# Editing an antibody Fv against a HEPN domain-containing protein

The starting design is an antibody Fv modelled against a HEPN domain-containing protein from Desulfovibrionaceae. All structures and effects on binding here are computed, not measured.

Target: MNTVPALLVKAADSLRAARLLASEGHFDFAMSRAYFIMHYVAEAFLLTQKLDVHDPEGVVDAFGQRFAYTSVLPPVFHRWLVEAEGLRNKADFETDTGLTPEIVAEQIDRARAFMHLAREELSEATK

Starting design: VH: QVQLVQSGAEVKKPGASVKVSCKAFGYTFTSGFIHWVRQAPGQGLEWVGWIHFFVGETNYAQKFQGRVTMTRDTSISTAYMELSRLRSDDTAVYYCAREGGLRRRFDIWGQGTMVTVSS VL: DIQMTQSPSSVSASVGDRVTIACRASESISNKLNWYQQRPGKAPQLLIYAASSLQSGVPSRFSGSGSGTDFTLTINSLQPEDFATYYCQQVQGLPLTFGGGTKLEIK

In silico complex, binder last:
Amino acid sequence: MNTVPALLVKAADSLRAARLLASEGHFDFAMSRAYFIMHYVAEAFLLTQKLDVHDPEGVVDAFGQRFAYTSVLPPVFHRWLVEAEGLRNKADFETDTGLTPEIVAEQIDRARAFMHLAREELSEATK
Amino acid sequence: QVQLVQSGAEVKKPGASVKVSCKAFGYTFTSGFIHWVRQAPGQGLEWVGWIHFFVGETNYAQKFQGRVTMTRDTSISTAYMELSRLRSDDTAVYYCAREGGLRRRFDIWGQGTMVTVSS
Amino acid sequence: DIQMTQSPSSVSASVGDRVTIACRASESISNKLNWYQQRPGKAPQLLIYAASSLQSGVPSRFSGSGSGTDFTLTINSLQPEDFATYYCQQVQGLPLTFGGGTKLEIK
């Protein structure tokens, strides 16, 4: 059903949406989208392990187990995913989030880097 | 054809530093791990550490922590390993190796760089 | 650290022979084991990854087996170019570690 190429397309669409939202001053909404860029990228990696996980907690945990603890990917990407999920939770569910343009810009840049990693590492899987 | 080409042999005195380069040809480093492995004369293989080419994150074997620094220059597809405070038992051939795919296998190796440390 | 023990340290064999090299891990490494061939004066070359998967371009006379702690490399019908040193490597945990090597010599 989900495929690696389709998830990466959805990540790219989410990047465009995050940048638009941030440019309009909607930093909470932009933060939520920034997390989901990373979420779809992590799902794409998990599909290469035949894991079909979709919820944020499950995706973050499975990605850590399969790619970070073993250093199959640089551990920093799991740390970024964990931080982004926490910020997404604040962005979605709190009314006073403290999310600044600088925080959101950093998260969007991390999400773009994670998406770039996926394009490089998963090119075999998209063929 | 894809290959890794390393800098030439080095002769150093104890206490000096050496910096070995590893340049990719036939493809551009954009992501993935580059590992450094050494082999003392007549001895087996010893893992020194890795650098991830895209993000620059490193991990060093504890034996080398504090003496080794791995860096990379993405614009010229080159990774570097610098080893400081050299001692005679650092005499070895130093290899760089690419980790292929997500399977943690070293599928492409550099030709090796002999580093000789002698008084 | 995960220690890798190879045996034998050397073996003498003739062209056409079957040779088996063993590698034991100090703890379970699942199938996270690679085999390399190193000819004198050359860099190692990957033969087998994931315990039993043959690297592209490697002759089918090479095969790997095992999981957990006990692994073997088998060379069927030894050829002249197979006289080299063979290393196993665990990739389960950091630091990555190699076995001590097995030197295969012509009898």

HC and LC mark the binder's heavy and light chains, numbered sequentially rather than by an antibody scheme.

The heavy chain sits across a target loop, T70 to P74, and the neighbouring helices. HC F33 and R104 lie along that loop, while HC W50 and H52 meet target P75 and P74, respectively. HC F54 and V55 rest against target F77, and HC E57 forms a salt bridge with target R79. HC T30, S31, G32 and L102 reach the target's acidic pair, E120 and E121. Each candidate is made from and compared with the baseline, the best design so far.

## HC F33→Y

This candidate models HC F33→Y, which appears to impair binding severely. In CDR-H1, the phenylalanine lies against target S71, V72, L73 and P74. The tyrosine variant cannot be placed reliably, but its added hydroxyl may be hard to accommodate against this largely nonpolar loop. The start remains the baseline.

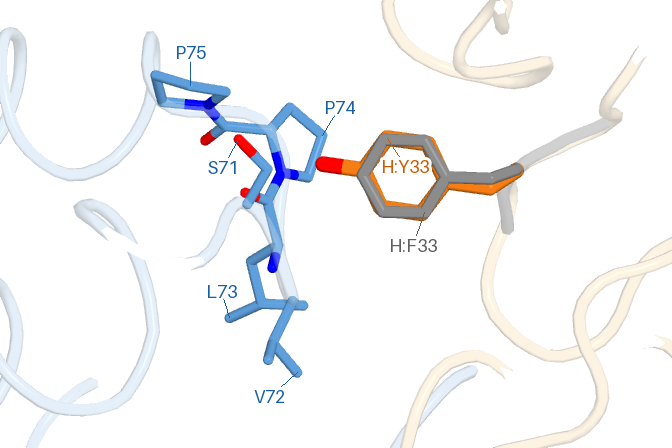
HC F33→Y is overlaid on the starting pose, with the old side chain gray, the new one orange and target S71 to P75 blue. Dashes in these pictures mark polar contacts in a single prediction; only those that persist from model to model count as bonds in the text.

## HC F54→G

HC F54→G is predicted to bind far more loosely than the baseline and is dropped. The CDR-H2 ring covers target F77, A113 and H116. No dependable pose emerges with glycine, which presumably leaves that patch bare and makes the loop more flexible.

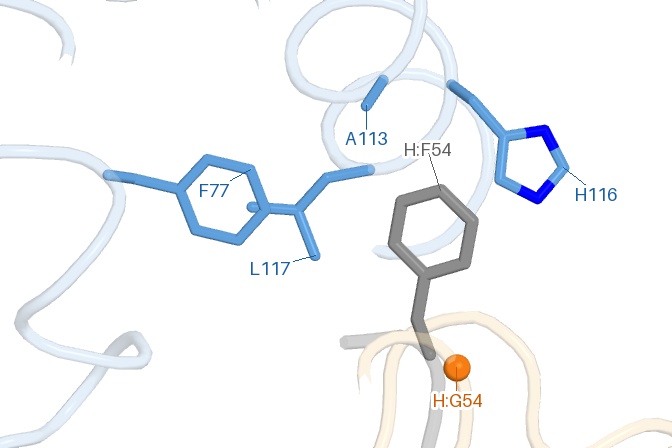
HC F54→G is overlaid on the starting pose beside target F77, A113, H116 and L117.

## HC R104→W

Computed affinity after HC R104→W is much lower, so arginine stays. From CDR-H3, it hydrogen-bonds to the backbone of target T70 and S71. The variant's placement is uncertain, but a rigid indole probably cannot reach backbone carbonyls as a long, flexible arginine does.

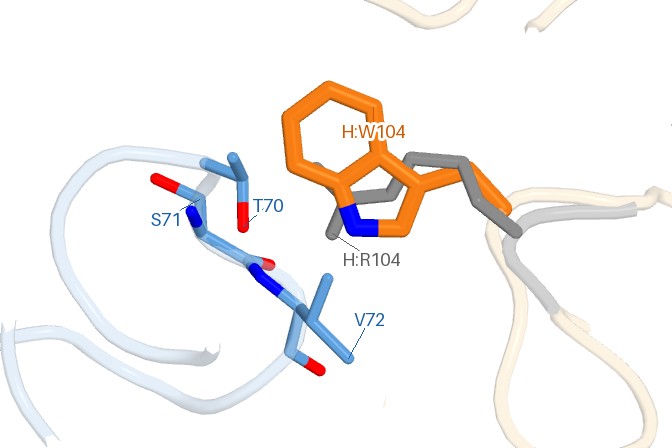
HC R104→W is overlaid on the starting pose beside target T70, S71 and V72.

## HC S31→E

Modelling HC S31→E suggests greatly impaired binding, and the edit is set aside. This CDR-H1 serine touches target E120 and hydrogen-bonds to E121. There is no trustworthy pose with glutamate, though repulsion from those acidic residues is a likely cause.

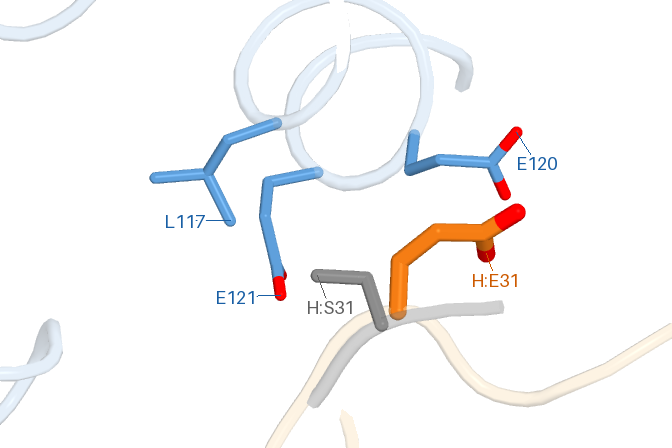
HC S31→E is overlaid on the starting pose beside target L117, E120 and E121.

## HC F54→L

HC F54→L is expected to bind more tightly and becomes the baseline. Leucine keeps the contact with target H116 and trades F77 and A113 for L117. Nearby, HC T30 gains a hydrogen bond to target H116, and HC V55 reaches target V76 and W80. A smaller, branched hydrophobe may let CDR-H2 settle more closely against the helices.

That apparently outweighs the losses: HC F33 leaves target S71, and hydrogen bonds disappear from HC S31 to target E121 and from HC R104 to the target T70 backbone.

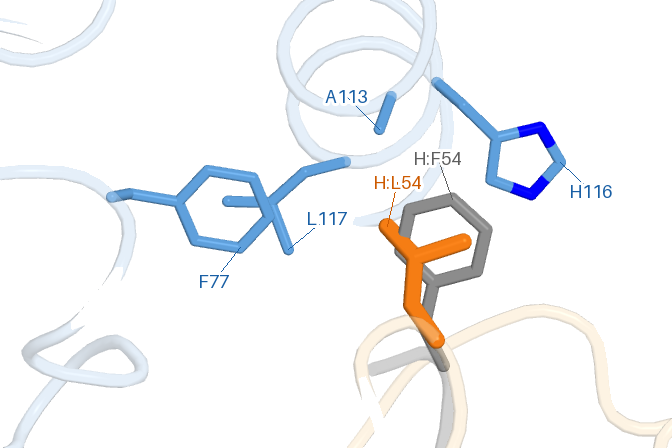
HC F54→L is shown with target F77, A113, H116 and L117.

## HC L102→N

Predicted affinity falls sharply with HC L102→N, so leucine is retained. In the baseline, this CDR-H3 residue nestles against target F45, L73 and E121. The variant has no reliable pose; asparagine is similar in size, but its polar amide probably suits the greasy patch poorly.

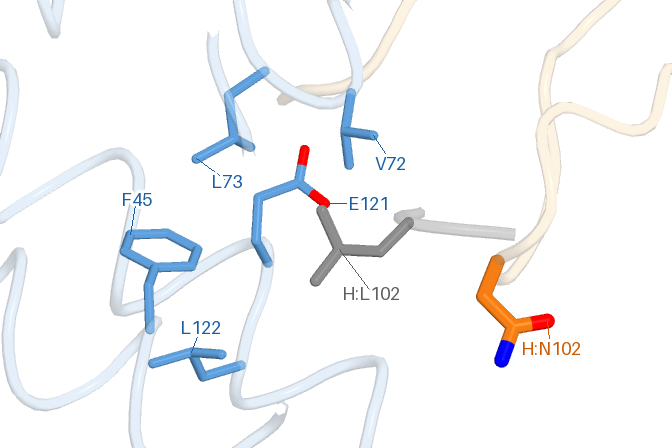
HC L102→N is shown with target F45, L73 and E121.

## HC R105→Y

Here the modelled edit is HC R105→Y, and it seems to leave binding about the same. Neither residue holds a lasting target contact from this CDR-H3 position, which may explain the tolerance. Elsewhere, HC R104 gains contact with target S71, while HC T30 loses its hydrogen bond to target H116. The baseline stands.

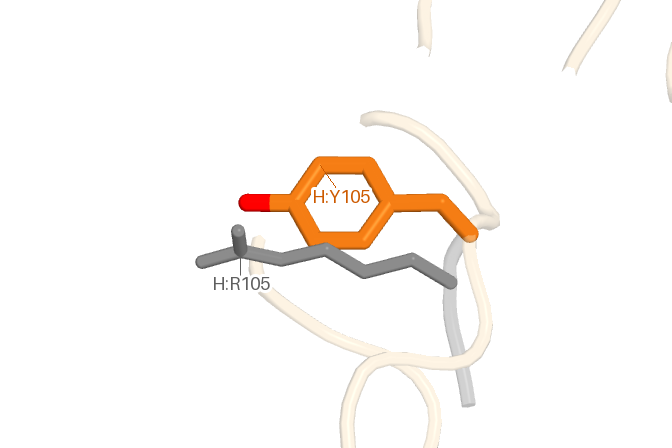
HC R105→Y is shown with no target residue near enough to draw.

## HC F33→Y alongside HC L54

On the baseline carrying HC L54, HC F33→Y is predicted to bind more loosely and is not kept. Tyrosine touches target S71 and hydrogen-bonds to its backbone but gives up V72. HC T30 and S31 gain contacts with target E120 and E121, respectively. However, HC T30 loses its bond to target H116, HC W50 leaves target P75, and HC V55 leaves target V76. The new hydrogen bonds seem not to repay the disturbed packing.

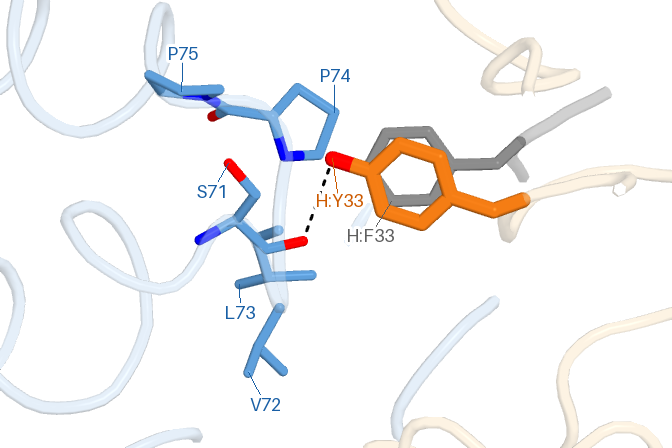
HC F33→Y is shown along target S71 to P75.

## HC L102→G

Computed affinity following HC L102→G turns out far lower, leaving the baseline unchanged. Glycine removes the side chain that meets target F45, L73 and E121, and the complex cannot be modelled with confidence. Together with the asparagine result, this suggests a need for nonpolar bulk.

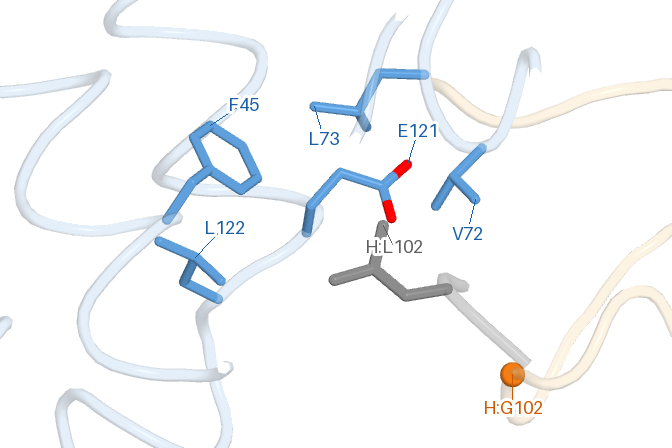
HC L102→G is shown with target F45, L73 and E121.

## HC E99→M

This candidate models HC E99→M, which appears to enhance binding and is carried forward. Neither side chain, at the base of CDR-H3, consistently touches the target. HC L102 gains a backbone hydrogen bond to target E121, while HC R104 loses its bond to the target S71 backbone. The effect is probably indirect: removing a negative charge may reshape the loop or ease its approach to an acidic surface.

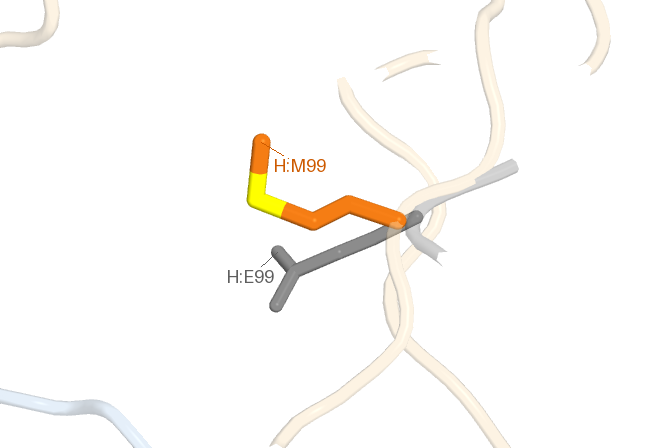
HC E99→M is shown with no target residue within drawing range.

## HC G100→I

HC G100→I is predicted to bind more tightly and joins the baseline. Both residues only graze target E121, so the contacts do not explain the gain. One possibility is that β-branched isoleucine steadies CDR-H3 where glycine leaves it mobile.

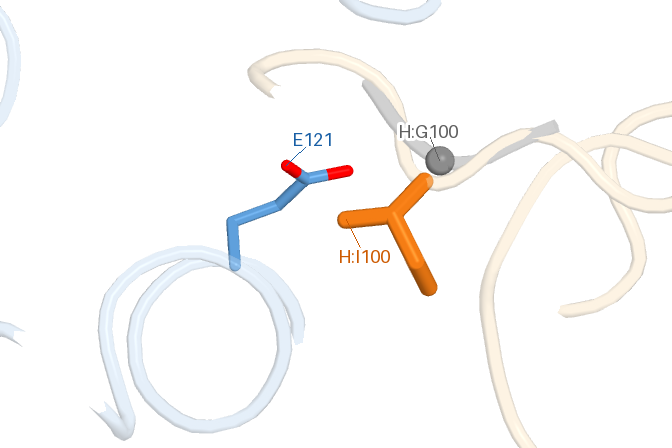
HC G100→I is shown beside target E121.

## HC E57→V

Modelled affinity drops steeply after HC E57→V, so glutamate stays. It lies across target P74, P75 and V76, hydrogen-bonds to the V76 backbone and pairs with R79. Valine, short and uncharged, merely brushes target P74. HC W50 also loses target P75, and HC V55 loses target V76 and W80, suggesting that the glutamate anchors much of CDR-H2.

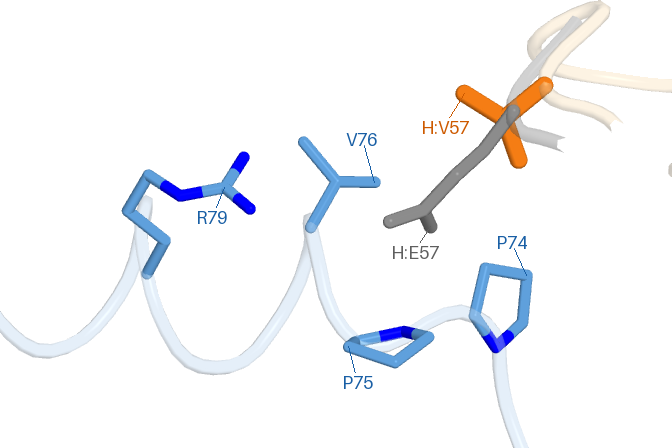
HC E57→V is shown with target P74, P75, V76 and R79.

## HC V55→I

When HC V55→I is modelled, binding appears badly impaired, and the edit is discarded. Both CDR-H2 residues contact target P74, V76, F77 and W80, and HC R103 even gains contact with target E124. These contacts do not account for the result, though the extra carbon may crowd a snug site.

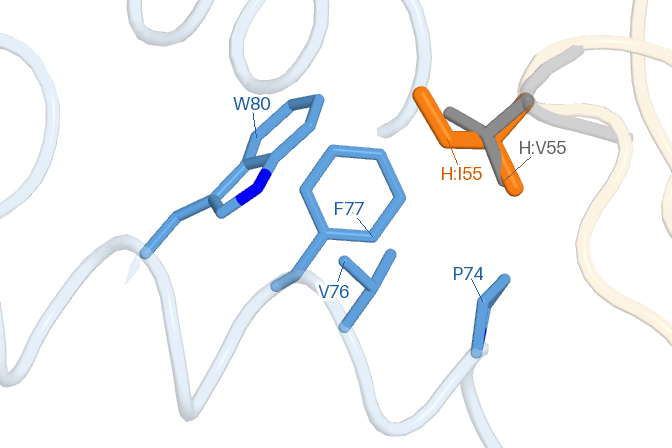
HC V55→I is shown with target P74, V76, F77 and W80.

## HC L54→H

HC L54→H is expected to bind much more loosely than the baseline, which keeps leucine. Histidine still meets target H116 but loses L117, and HC V55 parts from target W80. A flat, polar ring probably fits this hydrophobic surface less well than leucine does.

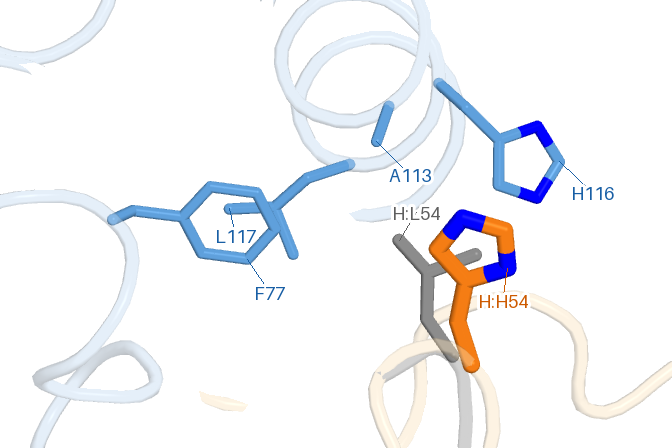
HC L54→H is shown with target F77, A113, H116 and L117.

## HC G101→A

Predicted affinity is lower with HC G101→A, so glycine remains. Both residues make a backbone hydrogen bond to target E121, leaving no explanation in the contacts. CDR-H3 may need a backbone shape here that glycine adopts more easily.

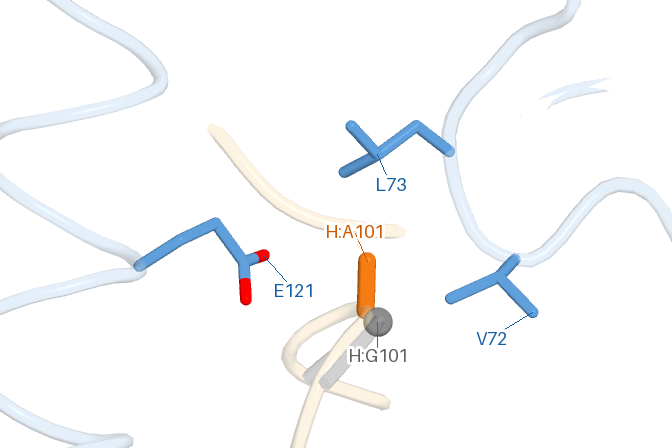
HC G101→A is shown with target V72, L73 and E121.

## HC F33→N

Modelling HC F33→N points to severely impaired binding, and the baseline holds. Phenylalanine spans target V72, L73 and P74, whereas asparagine makes no persistent contact. It is probably too short and polar to replace the ring.

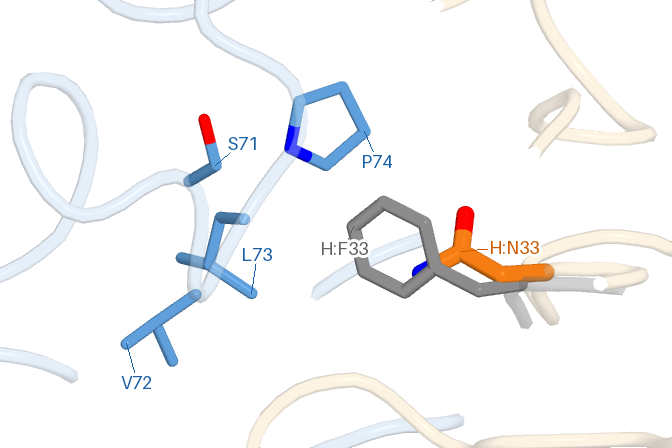
HC F33→N is shown along target S71 to P74.

## The best design

The best design carries HC F54→L/E99→M/G100→I. It is predicted to bind far better than the start, and its interface is modelled with confidence.

Final design: VH: QVQLVQSGAEVKKPGASVKVSCKAFGYTFTSGFIHWVRQAPGQGLEWVGWIHFLVGETNYAQKFQGRVTMTRDTSISTAYMELSRLRSDDTAVYYCARMIGLRRRFDIWGQGTMVTVSS VL: DIQMTQSPSSVSASVGDRVTIACRASESISNKLNWYQQRPGKAPQLLIYAASSLQSGVPSRFSGSGSGTDFTLTINSLQPEDFATYYCQQVQGLPLTFGGGTKLEIK

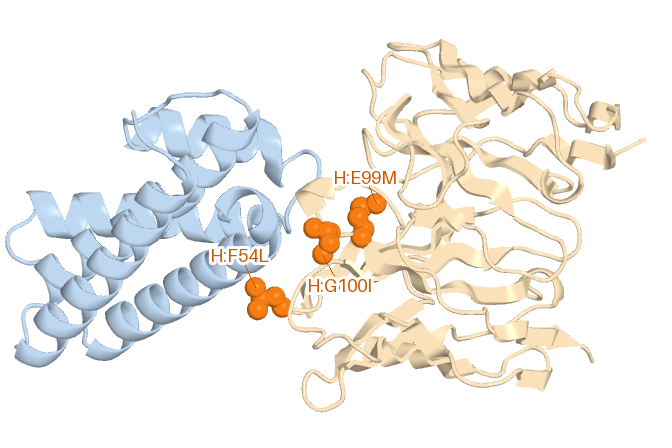
The final complex shows the target in pale blue and the binder in pale orange, with side chains that differ from the start as orange spheres.

## What this target wants from a binder

The predictions favor closely fitted hydrophobic side chains. These are phenylalanine at HC 33 against target V72 to P74, leucine at HC 54 against target H116 and L117, valine at HC 55 among target P74, V76, F77 and W80, and leucine at HC 102, which ends up against target F45, F67 and E121. HC W50, HC H52 and LC L94 add contacts around the target loop.

They also favor glutamate at HC 57 for target R79 and the V76 backbone, arginine at HC 104 beside the loop, and glycine at HC 101, whose backbone bonds to target E121. Methionine at HC 99 and isoleucine at HC 100 help despite little or no direct contact.

The predictions argue against an acid at HC 31, tryptophan at HC 104, valine at HC 57, and glycine or polar residues at the hydrophobic positions. Even small additions, a hydroxyl at HC 33 or a carbon at HC 55 or 101, are expected to weaken binding.